# Nanobody swaps against an AbiEi antitoxin C-terminal domain-containing protein

Target sequence: MAPASPAPPATGPSAAPSAGTASGTAATLARLLAPRTDDGELLVTPADVGGPAAFQALVRSGALRRVWGDVAAPVRVPDTPTLRALAVRAVVPRGTVLAGAAAAWVLCGAPAPRTLDLLHPPGRHRPPPHPGRAPRQAQVLRDETVLVAGVLVTSVQRTALDVATRAGTDDALATLRLLREVCGLDVKAAARSLELRHRWPGRPRARDRLALLLAADDVPV

Starting nanobody, numbered sequentially like the target: QVQLVESGGGLVQPRGSLRLSCAASGFTSSIILTSWYRQAPGKEREMVSTILISNGASNYSDSVKGRFTISRDNAKNTVYLHMNSLKPEDTAVYYCNAKTGYGRPWGQGTQVTVSS

A model of the two together, with the target as the first chain:
Amino acid sequence: MAPASPAPPATGPSAAPSAGTASGTAATLARLLAPRTDDGELLVTPADVGGPAAFQALVRSGALRRVWGDVAAPVRVPDTPTLRALAVRAVVPRGTVLAGAAAAWVLCGAPAPRTLDLLHPPGRHRPPPHPGRAPRQAQVLRDETVLVAGVLVTSVQRTALDVATRAGTDDALATLRLLREVCGLDVKAAARSLELRHRWPGRPRARDRLALLLAADDVPV
Amino acid sequence: QVQLVESGGGLVQPRGSLRLSCAASGFTSSIILTSWYRQAPGKEREMVSTILISNGASNYSDSVKGRFTISRDNAKNTVYLHMNSLKPEDTAVYYCNAKTGYGRPWGQGTQVTVSS
């Protein structure tokens, strides 16, 4: 893979100096000199507007759109996975992984949970208490995570397994449909992955919910 | 990047009025809100007022509500603080600050002195 695409802000693919065309050199320089947007700076908190009461009034009036908790954005700022991850970054400690409904919300815009489910690996300290997060111990493989704006989030497939296992039935099906529609979840692959896992508490519940989604997809019209 | 320059400070009598300006230059389209802060000698900097650039929605600290008005002129990339019914306790250096997609620049400050 060419990790410089998308390149870190300060670096691109290594290019040997050359007597290349002026347009090629000028285009490279212009890209390196362009301002970089810090999407976290587009988020607005109570401190930014003079306190909680002012913040609430701006959200109620529609001047701000609430993203999560006490974090909002101006209505013109697009609602993206990057923005959602940035809104919760301060609540997600390093070494933990956003999971379940919180991961689905970040990835595909499912309803935002009040409390963020976090996974921390065995052998690591539990994160300090915080009312916005609910950590639990679970193994999470490297290929079961993605990095969104500095926040580790379970992959689309792992998110589906966690949601199918732990959410209430109506919420699970609605969320799984969004993961399919917005993030391209392969429901058959997720169902197969579930059955290949050595140990998965709640496997029968998850199996049934994935099967219900597959059965609904087979109905014509 | 965005630069901010305040102006309009000065010496004023109690119950007088003054208009401060915060002129922005650079990537001004990236500004999402602009705030006025003030810092009196020996005190911590405090927020005075904030305005959202896109729609003009604004807020004021309790100490200035009803006396100060924040406004914007997007064509001039300028935010104003209209200060009325000034009191000696309003004496401070007033700073503007912008929240942008590229950082949070501050102006240099402008001194407002309300004689007692």

All structures and outcomes here are computed, so each verdict reflects a predicted interface rather than a measurement.

## Step 1: L52S

The starting design is the first reference. In its CDR2, L52 rests against target loop residues A63 and L64. With serine there, the design ranks far worse, and the complex can no longer be modelled with confidence. A small polar side chain probably cannot replace leucine's hydrophobic contact.

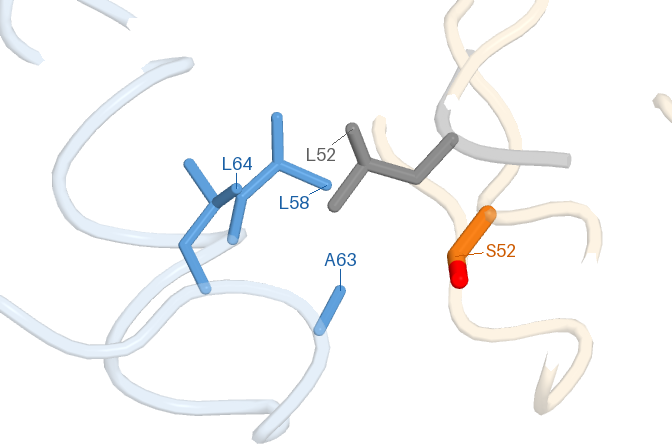
L52S beside target L58, A63 and L64, with the old side chain gray, the new one orange and target residues blue. In every panel, a dashed line is a polar contact in that particular model; the text follows the consensus of the predictions, so the two can differ.

## Step 2: N55R

N55, also in CDR2, only grazes target A63. Swapping it for arginine is predicted to weaken binding. No reliable binding mode emerges, so the cause is uncertain, though a long, charged side chain may be hard to fit here.

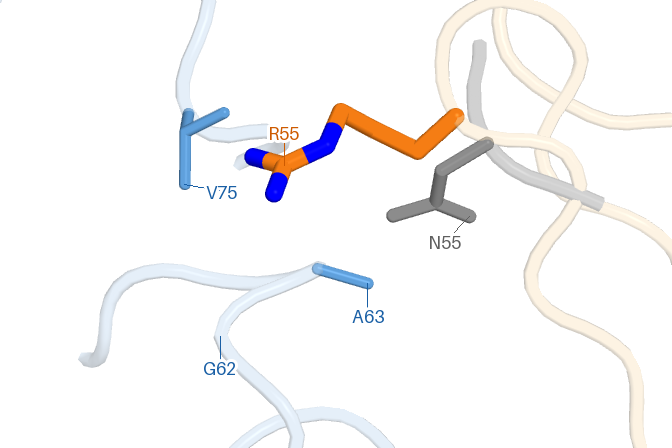
N55R with target G62, A63 and V75.

## Step 3: I31W

I31 in CDR1 makes marginal contact with target R76. The tryptophan variant ranks better and becomes the reference. The backbone of W31 hydrogen-bonds to R76, while binder M47, R104 and W106 gain packing against target G50, E41 and P6, respectively. The benefit may come from small adjustments across the interface more than from the ring itself.

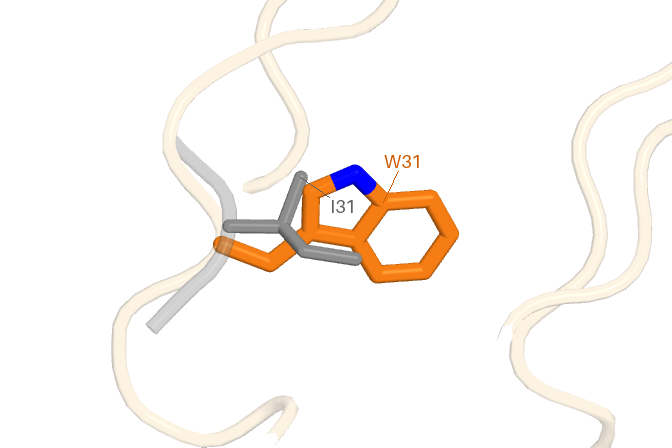
I31W, with the old binder laid onto the new pose and no target residue near enough to draw.

## Step 4: T100G

T100 in CDR3 brushes target E41. On swapping it for glycine, computed binding goes down. G100 still brushes E41, but binder K99 loses its hydrogen bond to that residue's backbone, and binder Y102 and W106 lose contact with target T37 and P6. In this background, glycine may loosen the loop that positions its neighbours.

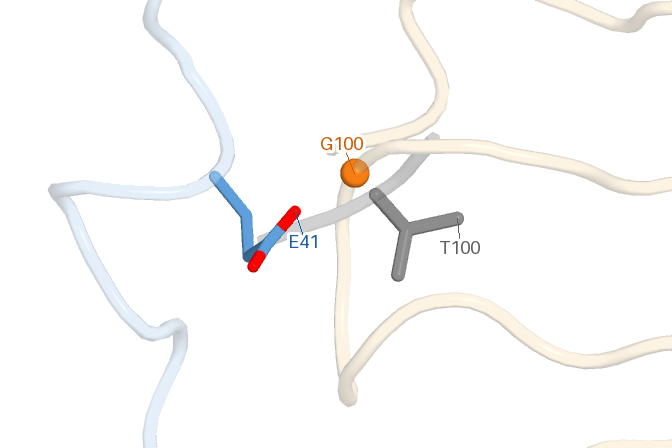
T100G next to target E41.

## Step 5: G101R

G101 in CDR3 forms a backbone-to-backbone hydrogen bond with target D38. Predicted affinity decreases with arginine, and the reference stays. R101 makes a salt bridge with target D39 and lies against L42, but the binder shifts, the D38 bond disappears and binder R104 stops packing against target E41. The new charge pair apparently does not repay these losses.

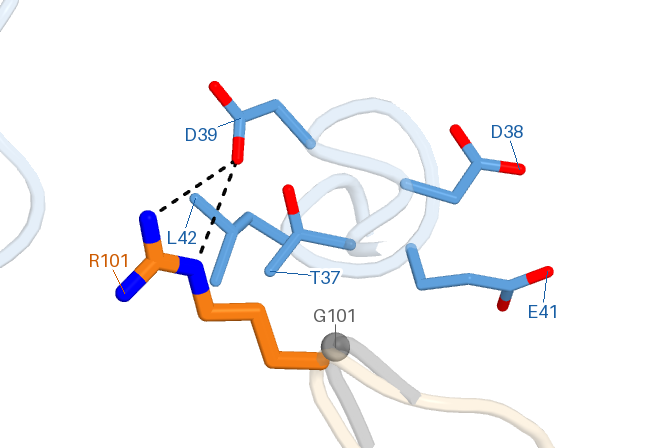
G101R among target T37, D38, D39, E41 and L42.

## Step 6: K99Y

K99 in CDR3 packs against target E41 and D48, forms salt bridges with both, and hydrogen-bonds to the backbone of E41 and L43. The swap to tyrosine is predicted to weaken binding sharply. The variant has no dependable placement on the target. A bulky, neutral ring probably cannot serve an acidic site suited to lysine's flexible chain and positive tip.

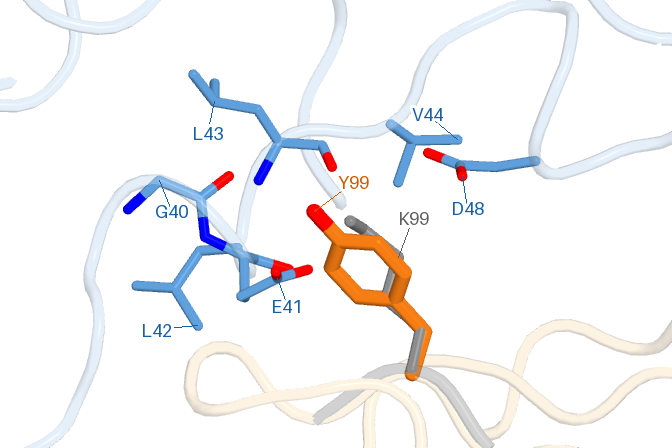
K99Y, laid onto the earlier design's pose, with target G40, E41, L42, L43, V44 and D48.

## Step 7: S29P

S29 in CDR1 has no lasting contact with the target. With proline, the design ranks worse. P29 just reaches target R76, which does not explain the decline; proline may restrict the shape of the loop.

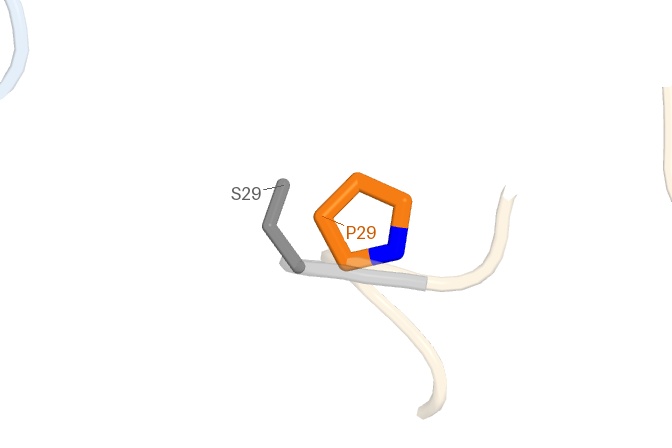
S29P, with no target residue close enough to draw.

## Step 8: S54E

S54 in CDR2 sits against target R76. With glutamate, predicted affinity increases greatly, and this design becomes the reference. E54 lies along target P74, V75 and R76 and hydrogen-bonds to the backbone of V75 and R76. Its longer side chain likely lets the carboxylate reach exposed backbone NH groups. The nearby arginine may welcome the negative charge, although no salt bridge is modelled.

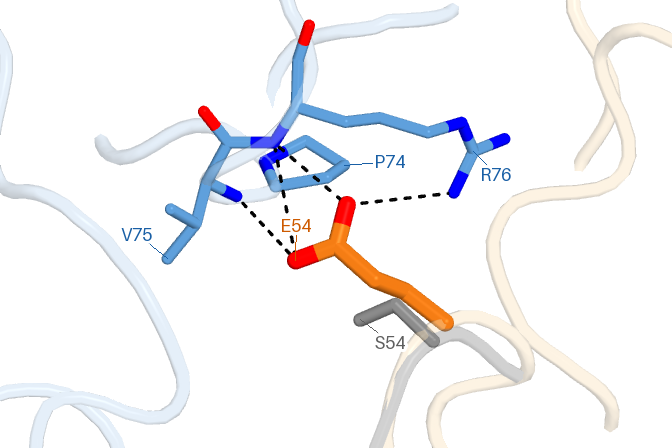
S54E alongside target P74, V75 and R76.

## Step 9: G101R

The arginine swap returns, now with E54 present and G101 still bonded to the backbone of target D38. Computed binding is essentially unchanged, so the reference keeps glycine. The binder shifts again and R101 reaches target D39 and L42, but this time the D38 bond survives. That may be why the penalty of step 5 is absent.

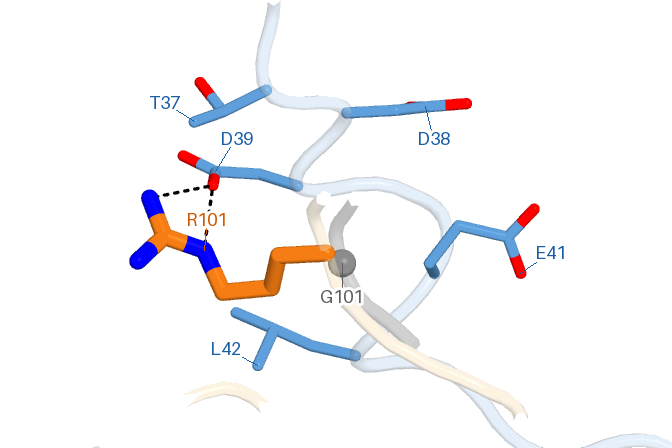
G101R with target T37, D38, D39, E41 and L42.

## Step 10: F27W, K99Q and G103S

F27 in CDR1 touches target P35. In CDR3, K99 pairs with target E41 and D48, while G103 has no stable contact. The combined variant ranks far worse.

W27 covers target A34 and P35, and S103 meets P9. Q99 hydrogen-bonds to the backbone of target E41 and L43 but makes no salt bridges. Binder M47 also loses target V49, and binder E54 stops packing against P74 and V75. The missing charge at 99 is a plausible cause, in line with step 6, but no single swap is isolated.

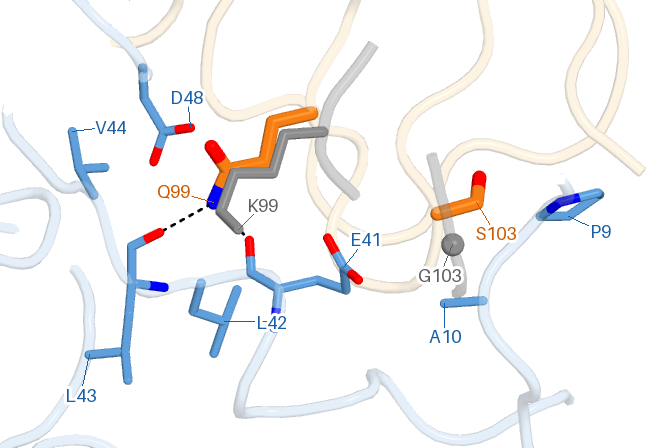
K99Q and G103S with target P9, A10, E41, L42, L43, V44 and D48.

## Step 11: N59F, Y102F and G103Q

N59 in CDR2 hydrogen-bonds to the backbone of target V49 and touches A54. In CDR3, Y102 lies along target P35, R36 and T37, and G103 has no regular partner. Predicted affinity holds about level, and the reference stands.

The binder shifts, with F59 against target A53, A54 and A57, F102 against D38, G40 and E41, and Q103 still unengaged. Binder T50 takes over bonding to the V49 backbone, while binder I32, M47 and E54 each give up some packing. Gains and losses seem to cancel.

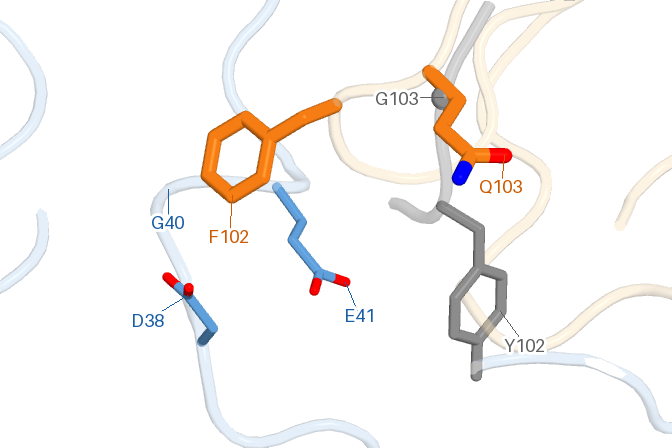
Y102F and G103Q near target D38, G40 and E41, with the old binder laid onto the new pose.

## Step 12: S30A, I32L and T50S

In CDR1, S30 skims target T37 and L42, and I32 packs against L42 and P74. T50 in CDR2 rests on target V49. Together, the swaps lower computed binding. L32 keeps the same partners, but A30 has no steady contact and S50 only grazes target D48 and V49. Losing threonine's methyl group may matter, though the effects cannot be separated.

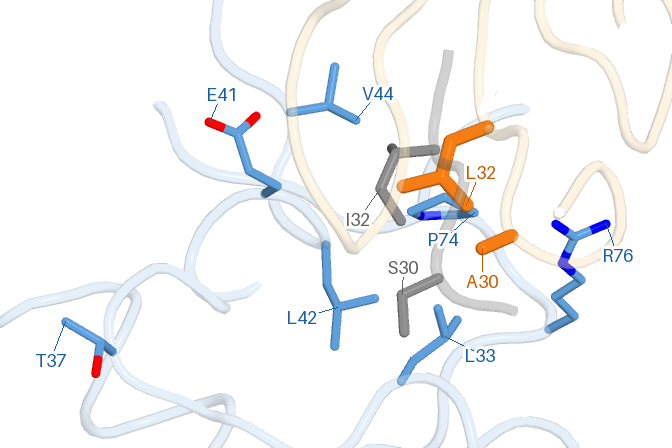
I32L and S30A with target L33, T37, E41, L42, V44, P74 and R76.

## Step 13: N55M

In the current reference, N55 touches target A63 and hydrogen-bonds to its backbone. With methionine, predicted affinity decreases steeply. M55 finds no stable partner, the binder moves, and neighbouring E54 loses its packing on target P74 and V75 and its bond to the V75 backbone. Taken with step 2, this suggests that a short polar side chain here helps seat CDR2.

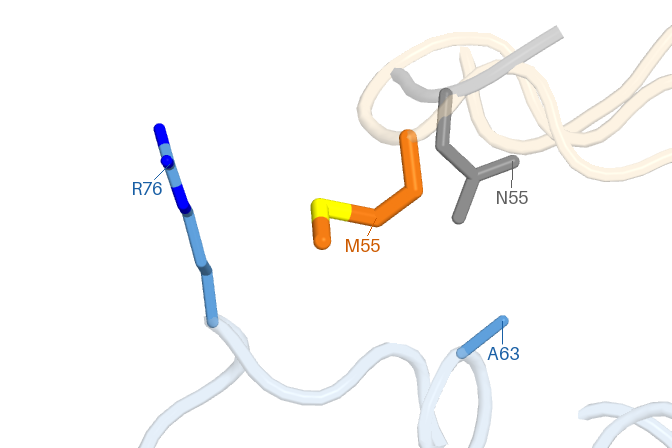
N55M near target A63 and R76.

## Step 14: F27I, S30E and R104K

In CDR1, F27 contacts target P35, and S30 lightly touches T37 and L42. R104 in CDR3 forms salt bridges with target E41 and D48. The variant ranks about the same and is not carried forward. I27 loses P35, E30 packs against L42, and K104 pairs only with D48. New packing, including binder K99 against target V44, may offset the losses.

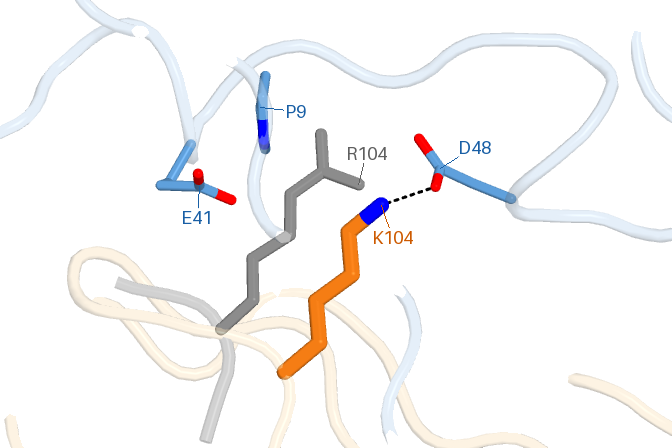
R104K with target P9, E41 and D48.

## Step 15: T100D

T100 still makes only glancing contact with target E41. Aspartate leaves computed binding about where it was, and threonine stays. D100 has no persistent contact. As the binder shifts, its Y102 gains a hydrogen bond to the backbone of target P35 and its R104 loses the E41 salt bridge, apparently an even trade.

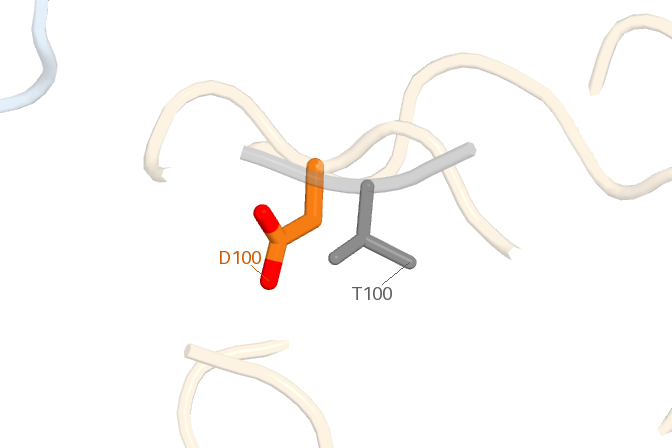
T100D, with no target residue near enough to show.

## Step 16: Y102A

Y102 spreads over target P35, R36 and T37. Trimming it to alanine makes little difference to predicted affinity, and the reference is unchanged. A102 keeps none of those contacts, so the ring's packing against this target loop probably contributes little.

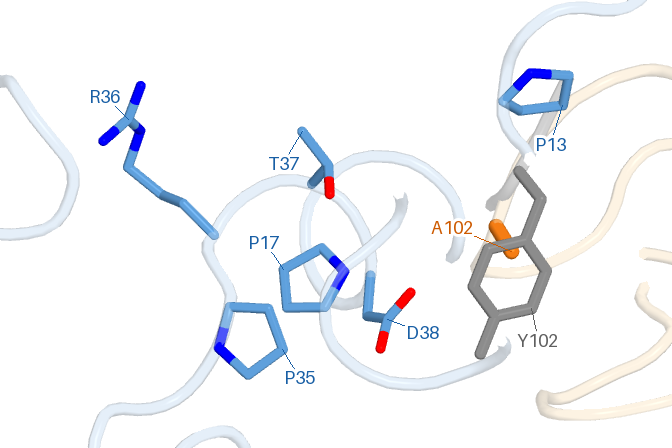
Y102A with target P13, P17, P35, R36, T37 and D38.

## Step 17: W31I, T100G and G101R

W31 by now has no steady target contact, T100 brushes target E41, and G101 bonds to the backbone of target D38. The combination is predicted to strengthen binding and becomes the reference.

I31, the starting residue, makes no lasting contact, and G100 still brushes E41. R101 keeps the D38 backbone bond, forms a salt bridge with target D39, and packs against T37 and L42. Neither T100G nor G101R helped alone in earlier backgrounds. Glycine may give the loop room to seat the arginine, but the return to I31 could also contribute.

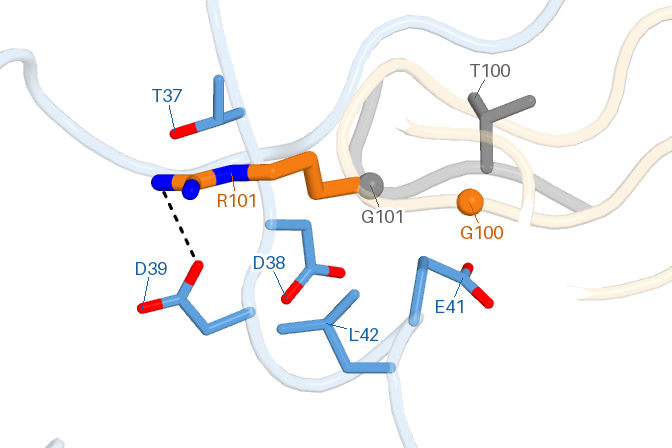
G101R and T100G with target T37, D38, D39, E41 and L42.

## The resulting design

The design from step 17 is the best overall. It differs from the start by S54E, T100G and G101R, ranks far better, and has a confidently predicted interface.

Final sequence: QVQLVESGGGLVQPRGSLRLSCAASGFTSSIILTSWYRQAPGKEREMVSTILIENGASNYSDSVKGRFTISRDNAKNTVYLHMNSLKPEDTAVYYCNAKGRYGRPWGQGTQVTVSS

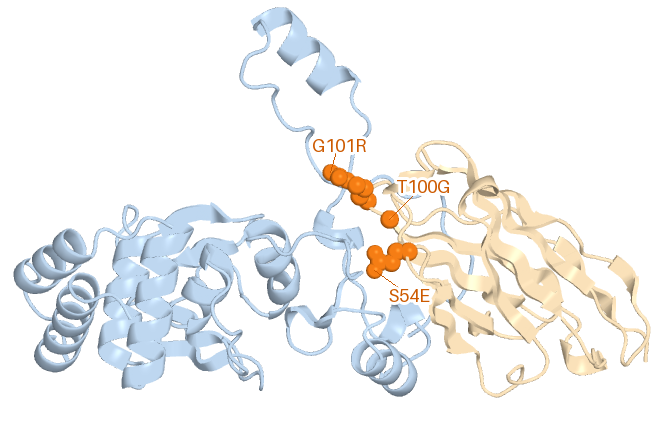
The whole final complex, with the target pale blue, the binder pale orange and side chains that differ from the start as orange spheres.

## What this target wants from a binder

The predictions favor positive charge in CDR3, facing the target's acidic helical residues. Binder K99 pairs with target E41 and D48, supported by binder R104, where lysine is tolerated in one combination. Arginine at binder position 101 adds a bridge to target D39, but appears in an improved design only alongside G100 and I31, with the D38 backbone bond intact.

In CDR2, they favor hydrophobic L52 against target A63 and L64, glutamate at 54 to bond with the backbone of target V75 and R76, and short, polar N55 at the backbone of target A63. S54E gives the largest predicted gain of any single swap. Binder I32, L33, M47 and T50 supply nonpolar packing against target L42, P74, V44 and V49, though none is tested alone.

The predictions argue against removing the charge at binder position 99, putting serine at 52, placing long side chains at 55, or introducing proline at 29. Position 102 is more forgiving, as its aromatic ring can go with little computed cost.